# Antibody Fv design against archaeal photosystem reaction center subunit H

Target, photosystem reaction center subunit H from Archaea (possibly a single domain): MLEEASQLENIEVFTPWGVSVGFITSLEVDDEKGEITSLFLEETNEKLVENGSSILIPFRWVQAVGDVVILRYFPQDIPIRSIEEQGPMAYGY

Starting antibody Fv: VH: QVQLQQSGPELVRPGASVKMSCKASGYIFTIHKMHWVKQRPGQALEWIGMIRPENGETTLNQKFRGKATLNVDKSSNTAYMQLSSLTSEDSAVYYCARDSVFYFYWGQGTTLTVSS VL: DIQMTQSPASLSASVGETVTITCRASENIRRRVTWYQQKQGKSPQLLVYNANILDEGVPSRFSGSGSGTQFSLKINSLQPEDFGGYFCQHLGNNTTTFGGGTKLEVK

This is the structural model for those sequences.
């Protein structure tokens, strides 16, 4: 489980409609369960994420994992924004 | 629109130091890394290193350790690179570049000529 | 660190010809390759990113291909304005590496 988590680093993430969000920088895991909880993308597609900000994508949004990651959902009409411009982190819904 | 305005050309003598600047506009300066790249006449691009403006953390190409020092001034949205102990091998065009997920946004370049 | 090996270093061709420039990565970088054109004395100009996505405004005679470790930039039916420098880039999370470049000259 955790050993396969490193294989997701640098894998490209796509919206359900085939637009690249970016590449996985690292994973957030639940240490006690050894489960992936989020994908961290430090740089993102500026056409999808405001300012190209960093985002955490909940793993429950993942539809498929293979040569790429395909999401079942990505926000279109809700701005994805950094946390209050206090830091580089932004949340995806 | 992302713009990177670099300082003007420099003519310096061997053994001196030089500090060049890269003023950023059109984006939130602290969100993206700033890179520096060297290009000697007729030669390939060489990555010097990058700096994270939010905290000043740097990563340098090992070839440039001791040669290049990277800094930022968040209040002026400006990145700086200092080159020390200049030799003729340092004569080149130097670019600053803002990264993104796919590619660089490039400055116009600063020409450095090291001449005795 | 990832190395990018670009070939050829120089290439002579005539207007109307088709040319191909290649980059090889030292390890699997999936599709994280970007191609630039660089005219003498100018900053690099984006052509193709993510291996095969053409930047807006770039003529359709340019195309990129490849994945894993082998990548190509193809220019169909060369035009006079296509002569100049070309290079590939791998942009990783904390570092970047450039190919050695290709000088495309008119024959």
């Amino acid at each position: 489980m955790l050993e396969e988590a490193s294989q997701l680093e640098n894998i490209e993430v796509f919206t359900p409609w085939g637009v690249s969000v970016g590449f996985i920088t690292s994973l957030e895991v639940d240490d006690e369960k050894g489960e992936i909880t989020s994908l961290f993308l430090e740089e993102t597609n500026e056409k999808l994420v405001e300012n190209g900000s960093s985002i955490l994508i909940p793993f429950r949004w993942v539809q498929a994992v293979g040569d790429v990651v395909i999401l079942r959902y990505f926000p279109q009409d809700i701005p994805i924004r950094s946390i209050e411009e206090q830091g580089p982190m932004a949340y995806g819904y | 629109q992302v713009q990177l305005q670099q300082s003007g050309p420099e003519l310096v003598r061997p053994g001196a130091s030089v500090k060049m600047s890269c003023k950023a506009s059109g984006y939130i300066f602290t969100i993206h890394k700033m890179h520096w790249v060297k290009q000697r006449p007729g030669q390939a691009l060489e990555w010097i290193g990058m700096i994270r403006p939010e905290n000043g953390e740097t990563t340098l190409n090992q070839k440039f350790r001791g040669k290049a020092t990277l800094n930022v001034d968040k209040s002026s949205n400006t990145a700086y690179m200092q080159l020390s102990s200049l030799t003729s091998e340092d004569s080149a065009v130097y670019y600053c570049a803002r990264d993104s997920v796919f590619y660089f946004y490039w400055g116009q370049g600063t020409t450095l000529t090291v001449s005795s | 660190d990832i190395q990018m090996t670009q070939s050829p270093a120089s290439l002579s061709a005539s207007v109307g010809e088709t040319v191909t420039i290649t980059c090889r990565a030292s390890e699997n970088i999936r599709r994280r390759v970007t191609w630039y054109q660089q005219k003498q004395g100018k900053s690099p100009q984006l052509l193709v990113y993510n291996a095969n996505i053409l930047d807006e405004g770039v003529p359709s005679r340019f195309s990129g291909s490849g994945s894993g470790t082998q990548f190509s930039l193809k220019i169909n039916s060369l035009q006079p304005e296509d002569f100049g420098g070309y290079f590939c880039q791998h942009l990783g999370n904390n570092t970047t590496t450039f190919g050695g470049g290709t000088k495309l000259e008119v024959k």

The site is largely acidic. A target loop presents Glu42, Glu43 and Glu46, along with Thr44, Asn45 and Lys47, and Asn51 and Gly52 follow in the sequence. Strands contribute Asn10, Glu12 and the aromatic ring of Phe23.

Antibody residues carry the prefix H: (heavy chain) or L: (light chain), and target residues have none. Numbering is sequential along each chain. Each trial modifies the working design, meaning the best one so far. All structures are predicted, and the binding outcomes are computed from them rather than measured.

## Trial 1: H:R98K and L:R32M

With H:R98K and L:R32M together, the binder is predicted to be far looser than the working design. H:Arg98 in CDR-H3 forms a salt bridge with Glu46, and L:Arg32 in CDR-L1 lies against Phe23. Lysine keeps the charge but lacks arginine's broad guanidinium group, while methionine keeps a long chain without the charge. The variant has no reliable pose, and either substitution could be responsible.

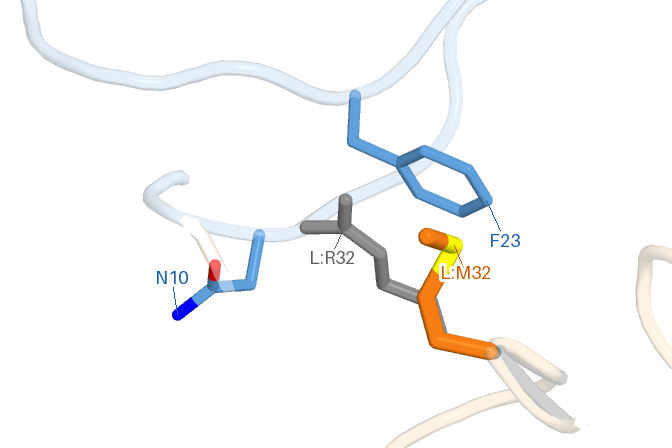
L:R32M near Asn10 and Phe23, overlaid on the earlier pose, with the old side chain gray, the new one orange and target residues blue. These views use one predicted model apiece and draw its polar contacts as dashes; the text goes by what most predictions agree on, which may be fewer bonds.

## Trial 2: H:F102L

H:F102L sharply lowers predicted affinity. H:Phe102 in CDR-H3 rests against Phe23 and Asn45, and with leucine no dependable complex emerges. Leucine is hydrophobic but smaller and branched, which suggests that this surface favors a flat aromatic ring.

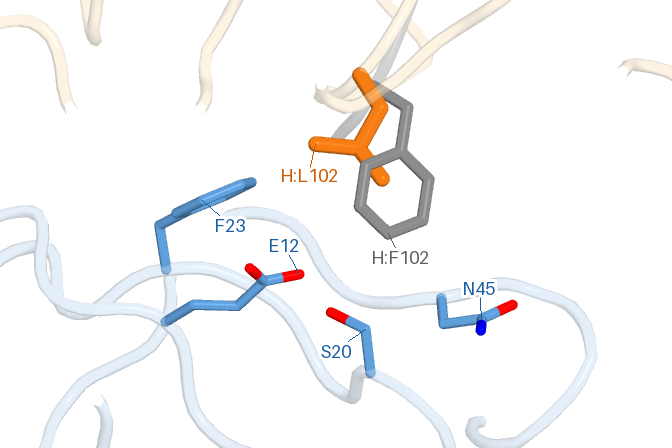
H:F102L overlaid on the earlier pose, with Glu12, Ser20, Phe23 and Asn45.

## Trial 3: H:R98H

In terms of predicted binding, H:R98H is a large step backward. Histidine is shorter than arginine and mostly neutral, so it is unlikely to sustain the salt bridge to Glu46. This substitution alone is enough to leave the pose uncertain.

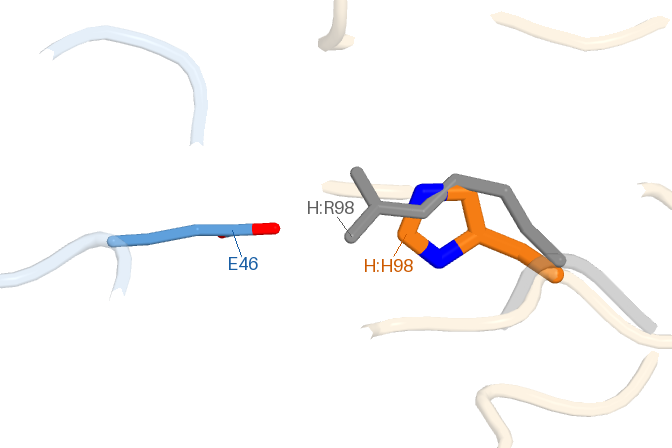
H:R98H beside Glu46, overlaid on the earlier pose.

## Trial 4: L:R32Y

Against the working design, L:R32Y is expected to lose heavily on binding. A tyrosine could in principle stack with Phe23, which L:Arg32 contacts, but the model finds no convincing placement. Arginine's flexibility, or its ability to set a positive charge against a ring, may be what suits this spot.

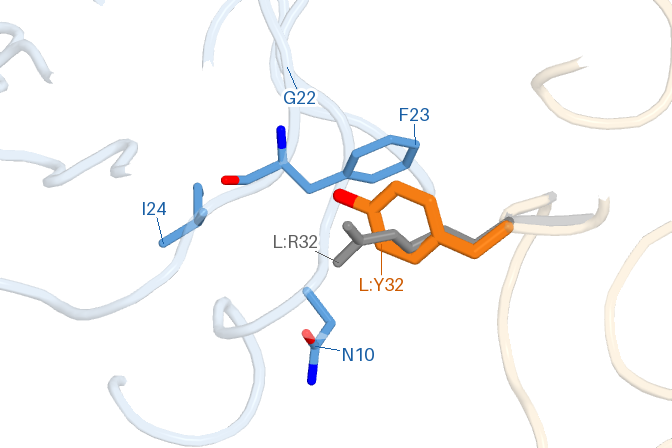
L:R32Y overlaid on the earlier pose, with Asn10, Gly22, Phe23 and Ile24.

## Trial 5: L:E56Y

L:E56Y gives a binder predicted to be much looser than the working design. L:Glu56 in CDR-L2 only grazes Lys47, yet the tyrosine variant has no settled pose. A longer-range charge attraction may be lost, but so light a contact does not explain the size of the drop.

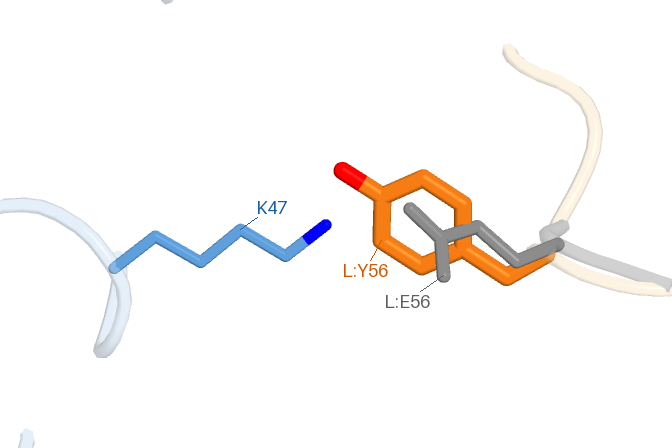
L:E56Y beside Lys47, overlaid on the earlier pose.

## Trial 6: H:R98L and L:N93V

H:R98L and L:N93V together reduce predicted affinity greatly. H:Arg98 pairs with Glu46, and L:Asn93 in CDR-L3 hydrogen-bonds to Asn10. Neither nonpolar side chain can make those bonds, and the pose becomes unreliable. The result fits a need for arginine at H:98, though it does not separate the two substitutions.

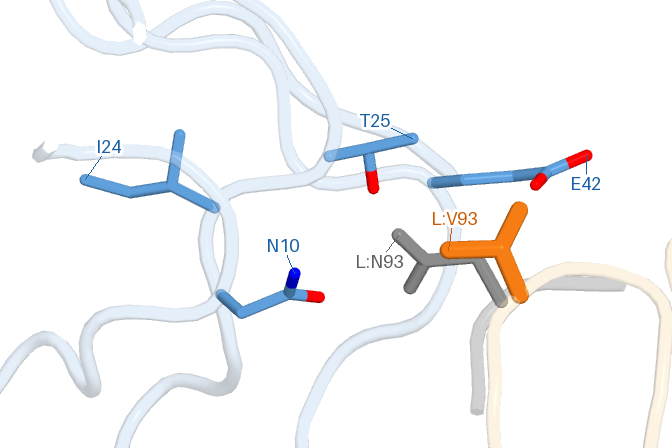
L:N93V overlaid on the earlier pose, with Asn10, Ile24, Thr25 and Glu42.

## Trial 7: H:R52S

For modelled binding, H:R52S is a major setback. H:Arg52 in CDR-H2 forms a salt bridge with Glu42, and the short, neutral serine yields no trustworthy complex. The design at this stage may depend on that charge pair, or may tolerate serine poorly for another reason.

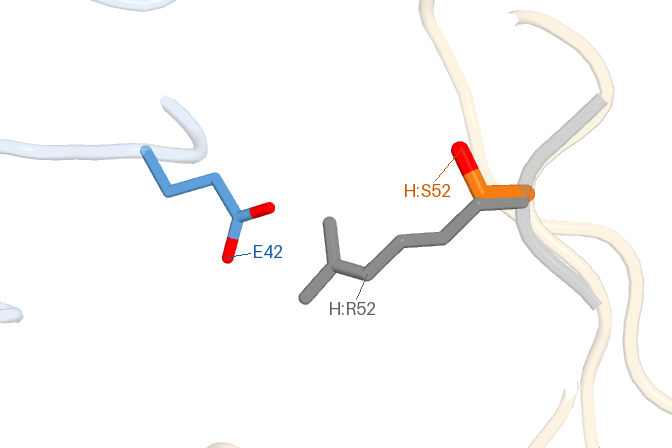
H:R52S beside Glu42, overlaid on the earlier pose.

## Trial 8: H:K33N

Against the working design, H:K33N loses by a wide margin in predicted binding. H:Lys33 in CDR-H1 forms salt bridges with Glu42 and Glu43. Asparagine has neither the charge nor the reach to balance these carboxylates, which probably explains why no clear binding mode appears.

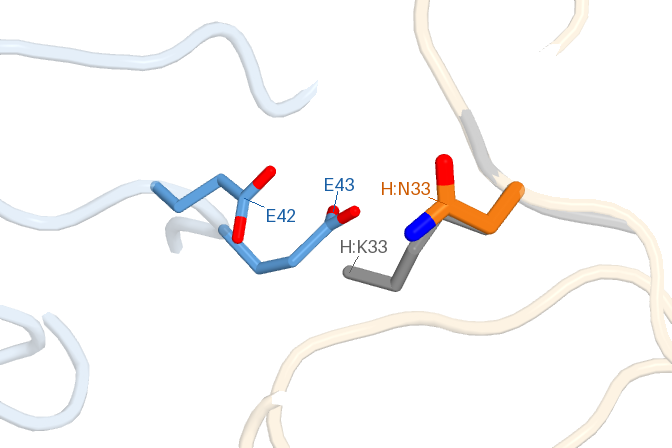
H:K33N overlaid on the earlier pose, with Glu42 and Glu43.

## Trial 9: H:V101L

H:V101L leaves the binder looser than the working design in the prediction. Leucine touches Phe23, Glu43 and Thr44, just as valine does at this CDR-H3 position. Elsewhere, L:Arg31 gains contact with Phe14 and L:Asp55 forms a salt bridge with Lys47, while H:His32 loses touch with Gly52. The larger side chain may shift the antibody slightly, although the contacts alone do not account for the loss. The starting sequence is still the working design.

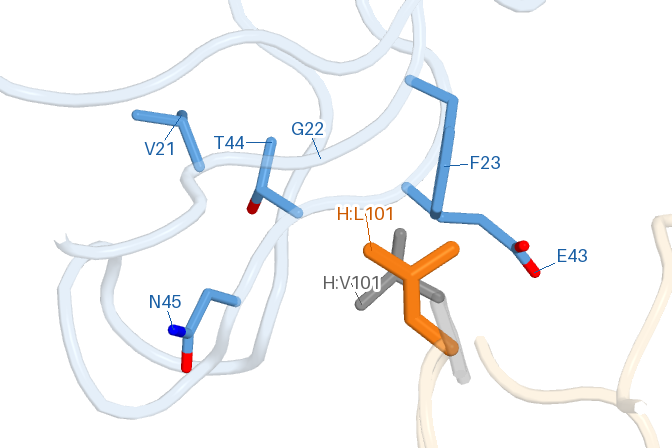
H:V101L with Val21, Gly22, Phe23, Glu43, Thr44 and Asn45.

## Trial 10: L:V33F

L:V33F raises predicted affinity and is carried forward. Neither valine nor phenylalanine at this CDR-L1 position makes lasting contact with the target. Nearby, L:Arg31 now lies against Glu12, its salt-bridge partner, while L:Asn93 gives up its hydrogen bond to Asn10. The gain is presumably indirect, with the larger side chain perhaps adjusting how the loop presents its arginines.

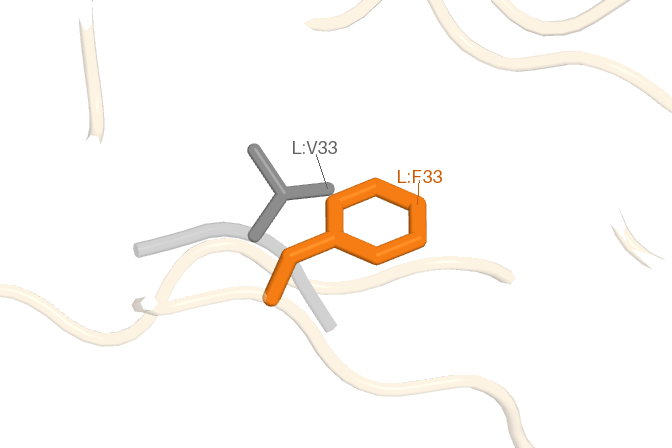
L:V33F, with no target residue close enough to be drawn.

## Trial 11: H:Y105Q

In terms of expected binding, H:Y105Q is a long step back from the new working design. H:Tyr105 in CDR-H3 hydrogen-bonds to Glu46, the partner of H:Arg98. Glutamine can also donate hydrogen bonds, but this variant has no dependable pose. The rigid ring is probably needed to hold the donor in place or to support the loop.

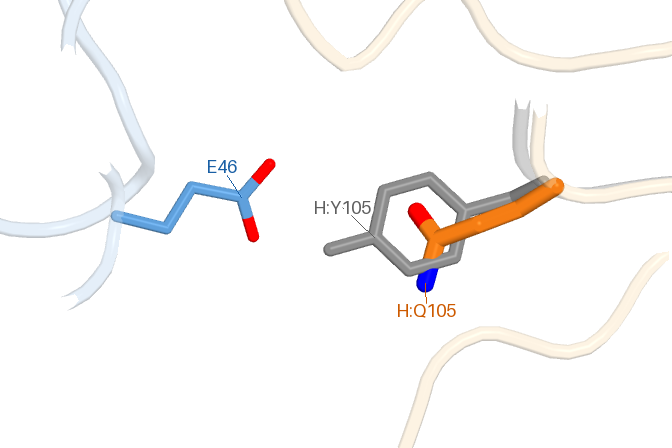
H:Y105Q beside Glu46, overlaid on the earlier pose.

## Trial 12: H:F102W

Against the working design, H:F102W roughly ties on predicted binding and is not kept. Tryptophan retains the contacts with Phe23 and Asn45 and also reaches Ser20. Taken with the leucine result, this suggests that an aromatic face matters here and that extra ring area adds little.

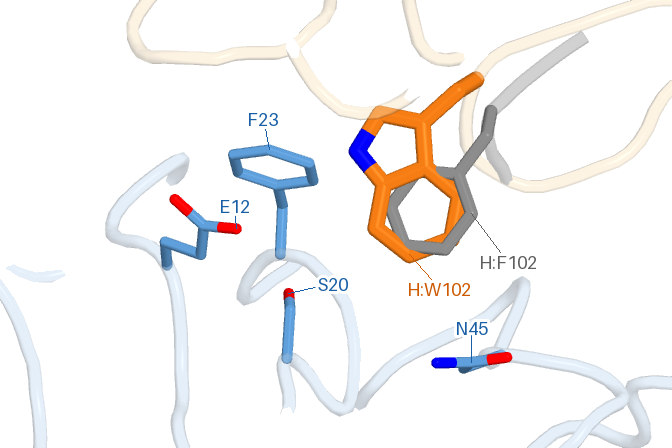
H:F102W with Glu12, Ser20, Phe23 and Asn45.

## Trial 13: H:R52K and H:D99H

With H:R52K and H:D99H, the binder is predicted to be tighter than the working design, and both are carried forward. H:Asp99 in CDR-H3 puts a negative charge close to Glu43, whereas histidine sits against that residue without the repulsion. Meanwhile H:Lys52 only brushes Glu42, where arginine makes a salt bridge, and H:Lys33 loses its bridge to Glu43. Relief of the charge clash is a plausible cause of the gain, but neither substitution is tested alone.

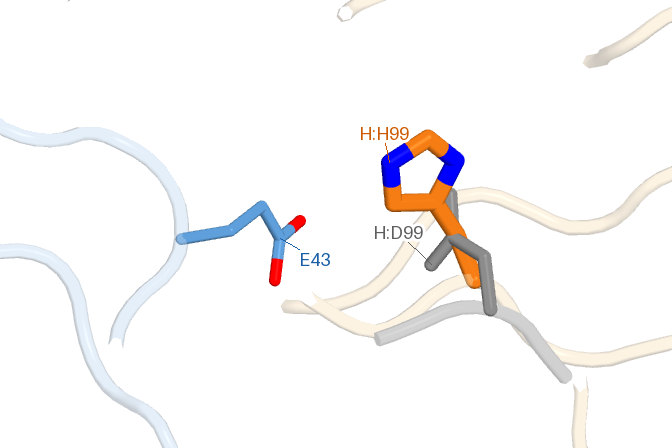
H:D99H beside Glu43.

## Trial 14: H:H99K

H:H99K increases predicted affinity further and joins the working design. Lysine keeps the close contact with Glu43 and adds a salt bridge, so a position that began with a like charge now complements the target. That is the likely source of the gain. Elsewhere, H:Ile28 comes into contact with Asn51, and H:His32 loses its hydrogen bond to Glu43.

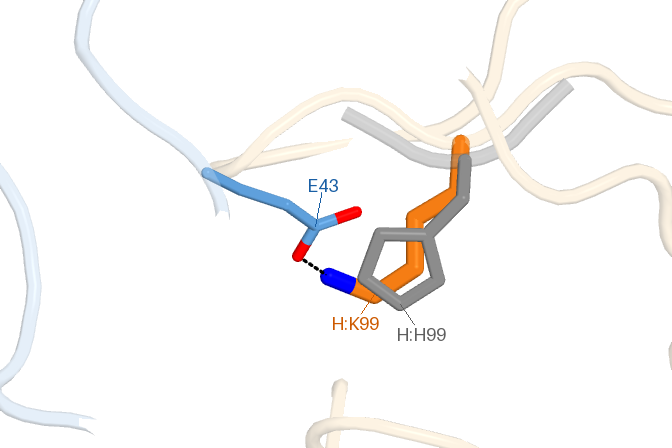
H:H99K beside Glu43.

## Trial 15: H:K52V

In terms of predicted binding, H:K52V is neither a clear gain nor a clear loss, and lysine stays. In the current working design H:Lys52 does form a salt bridge with Glu42, while valine makes no persistent target contact. The bridge therefore seems dispensable here, despite the large drop with H:R52S. The added positive charge at H:99 may compensate, but both the background and the replacement differ between those trials.

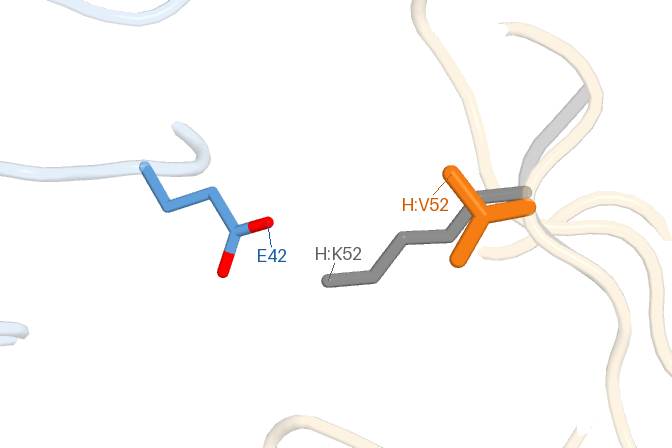
H:K52V beside Glu42.

## Resulting design

The best design overall comes from trial 14 and carries H:R52K, H:D99K and L:V33F. It is predicted to bind far better than the starting Fv, with a confidently modelled interface.

Final sequence: VH: QVQLQQSGPELVRPGASVKMSCKASGYIFTIHKMHWVKQRPGQALEWIGMIKPENGETTLNQKFRGKATLNVDKSSNTAYMQLSSLTSEDSAVYYCARKSVFYFYWGQGTTLTVSS VL: DIQMTQSPASLSASVGETVTITCRASENIRRRFTWYQQKQGKSPQLLVYNANILDEGVPSRFSGSGSGTQFSLKINSLQPEDFGGYFCQHLGNNTTTFGGGTKLEVK

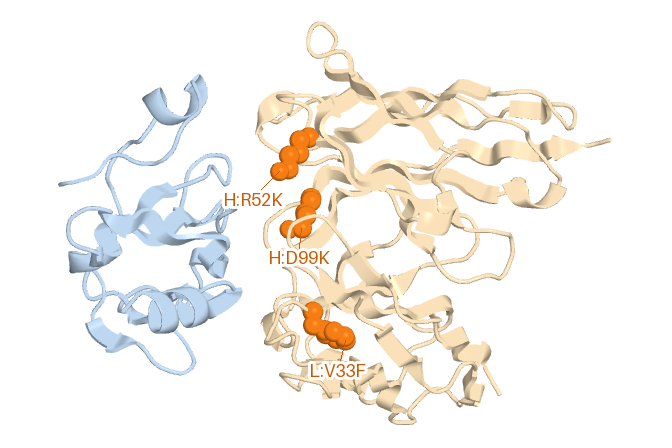
The whole final complex, with the target pale blue, the binder pale orange and side chains that differ from the start as orange spheres.

## What the target wants from a binder

The predictions favor long, positively charged side chains facing the acidic loop: H:Lys33 at Glu42, H:Lys99 at Glu43 and H:Arg98 at Glu46, with H:Tyr105 also hydrogen-bonding to Glu46. H:Lys52 pairs with Glu42 as well, though valine serves about equally once the other changes are in place.

Around Phe23, they favor an aromatic ring at H:102, the compact H:Val101 and L:Arg32, which in the final model also hydrogen-bonds to Asn10. L:Arg31 and L:Asn50 engage Glu12 but are never varied. Phenylalanine at L:33 appears to help without touching the target.

The predictions argue against a negative charge beside Glu43, short neutral replacements at H:33 or H:98, leucine at H:101 or H:102, glutamine at H:105, and tyrosine at L:32 or L:56. Serine at H:52 is also disfavored, at least in the starting background.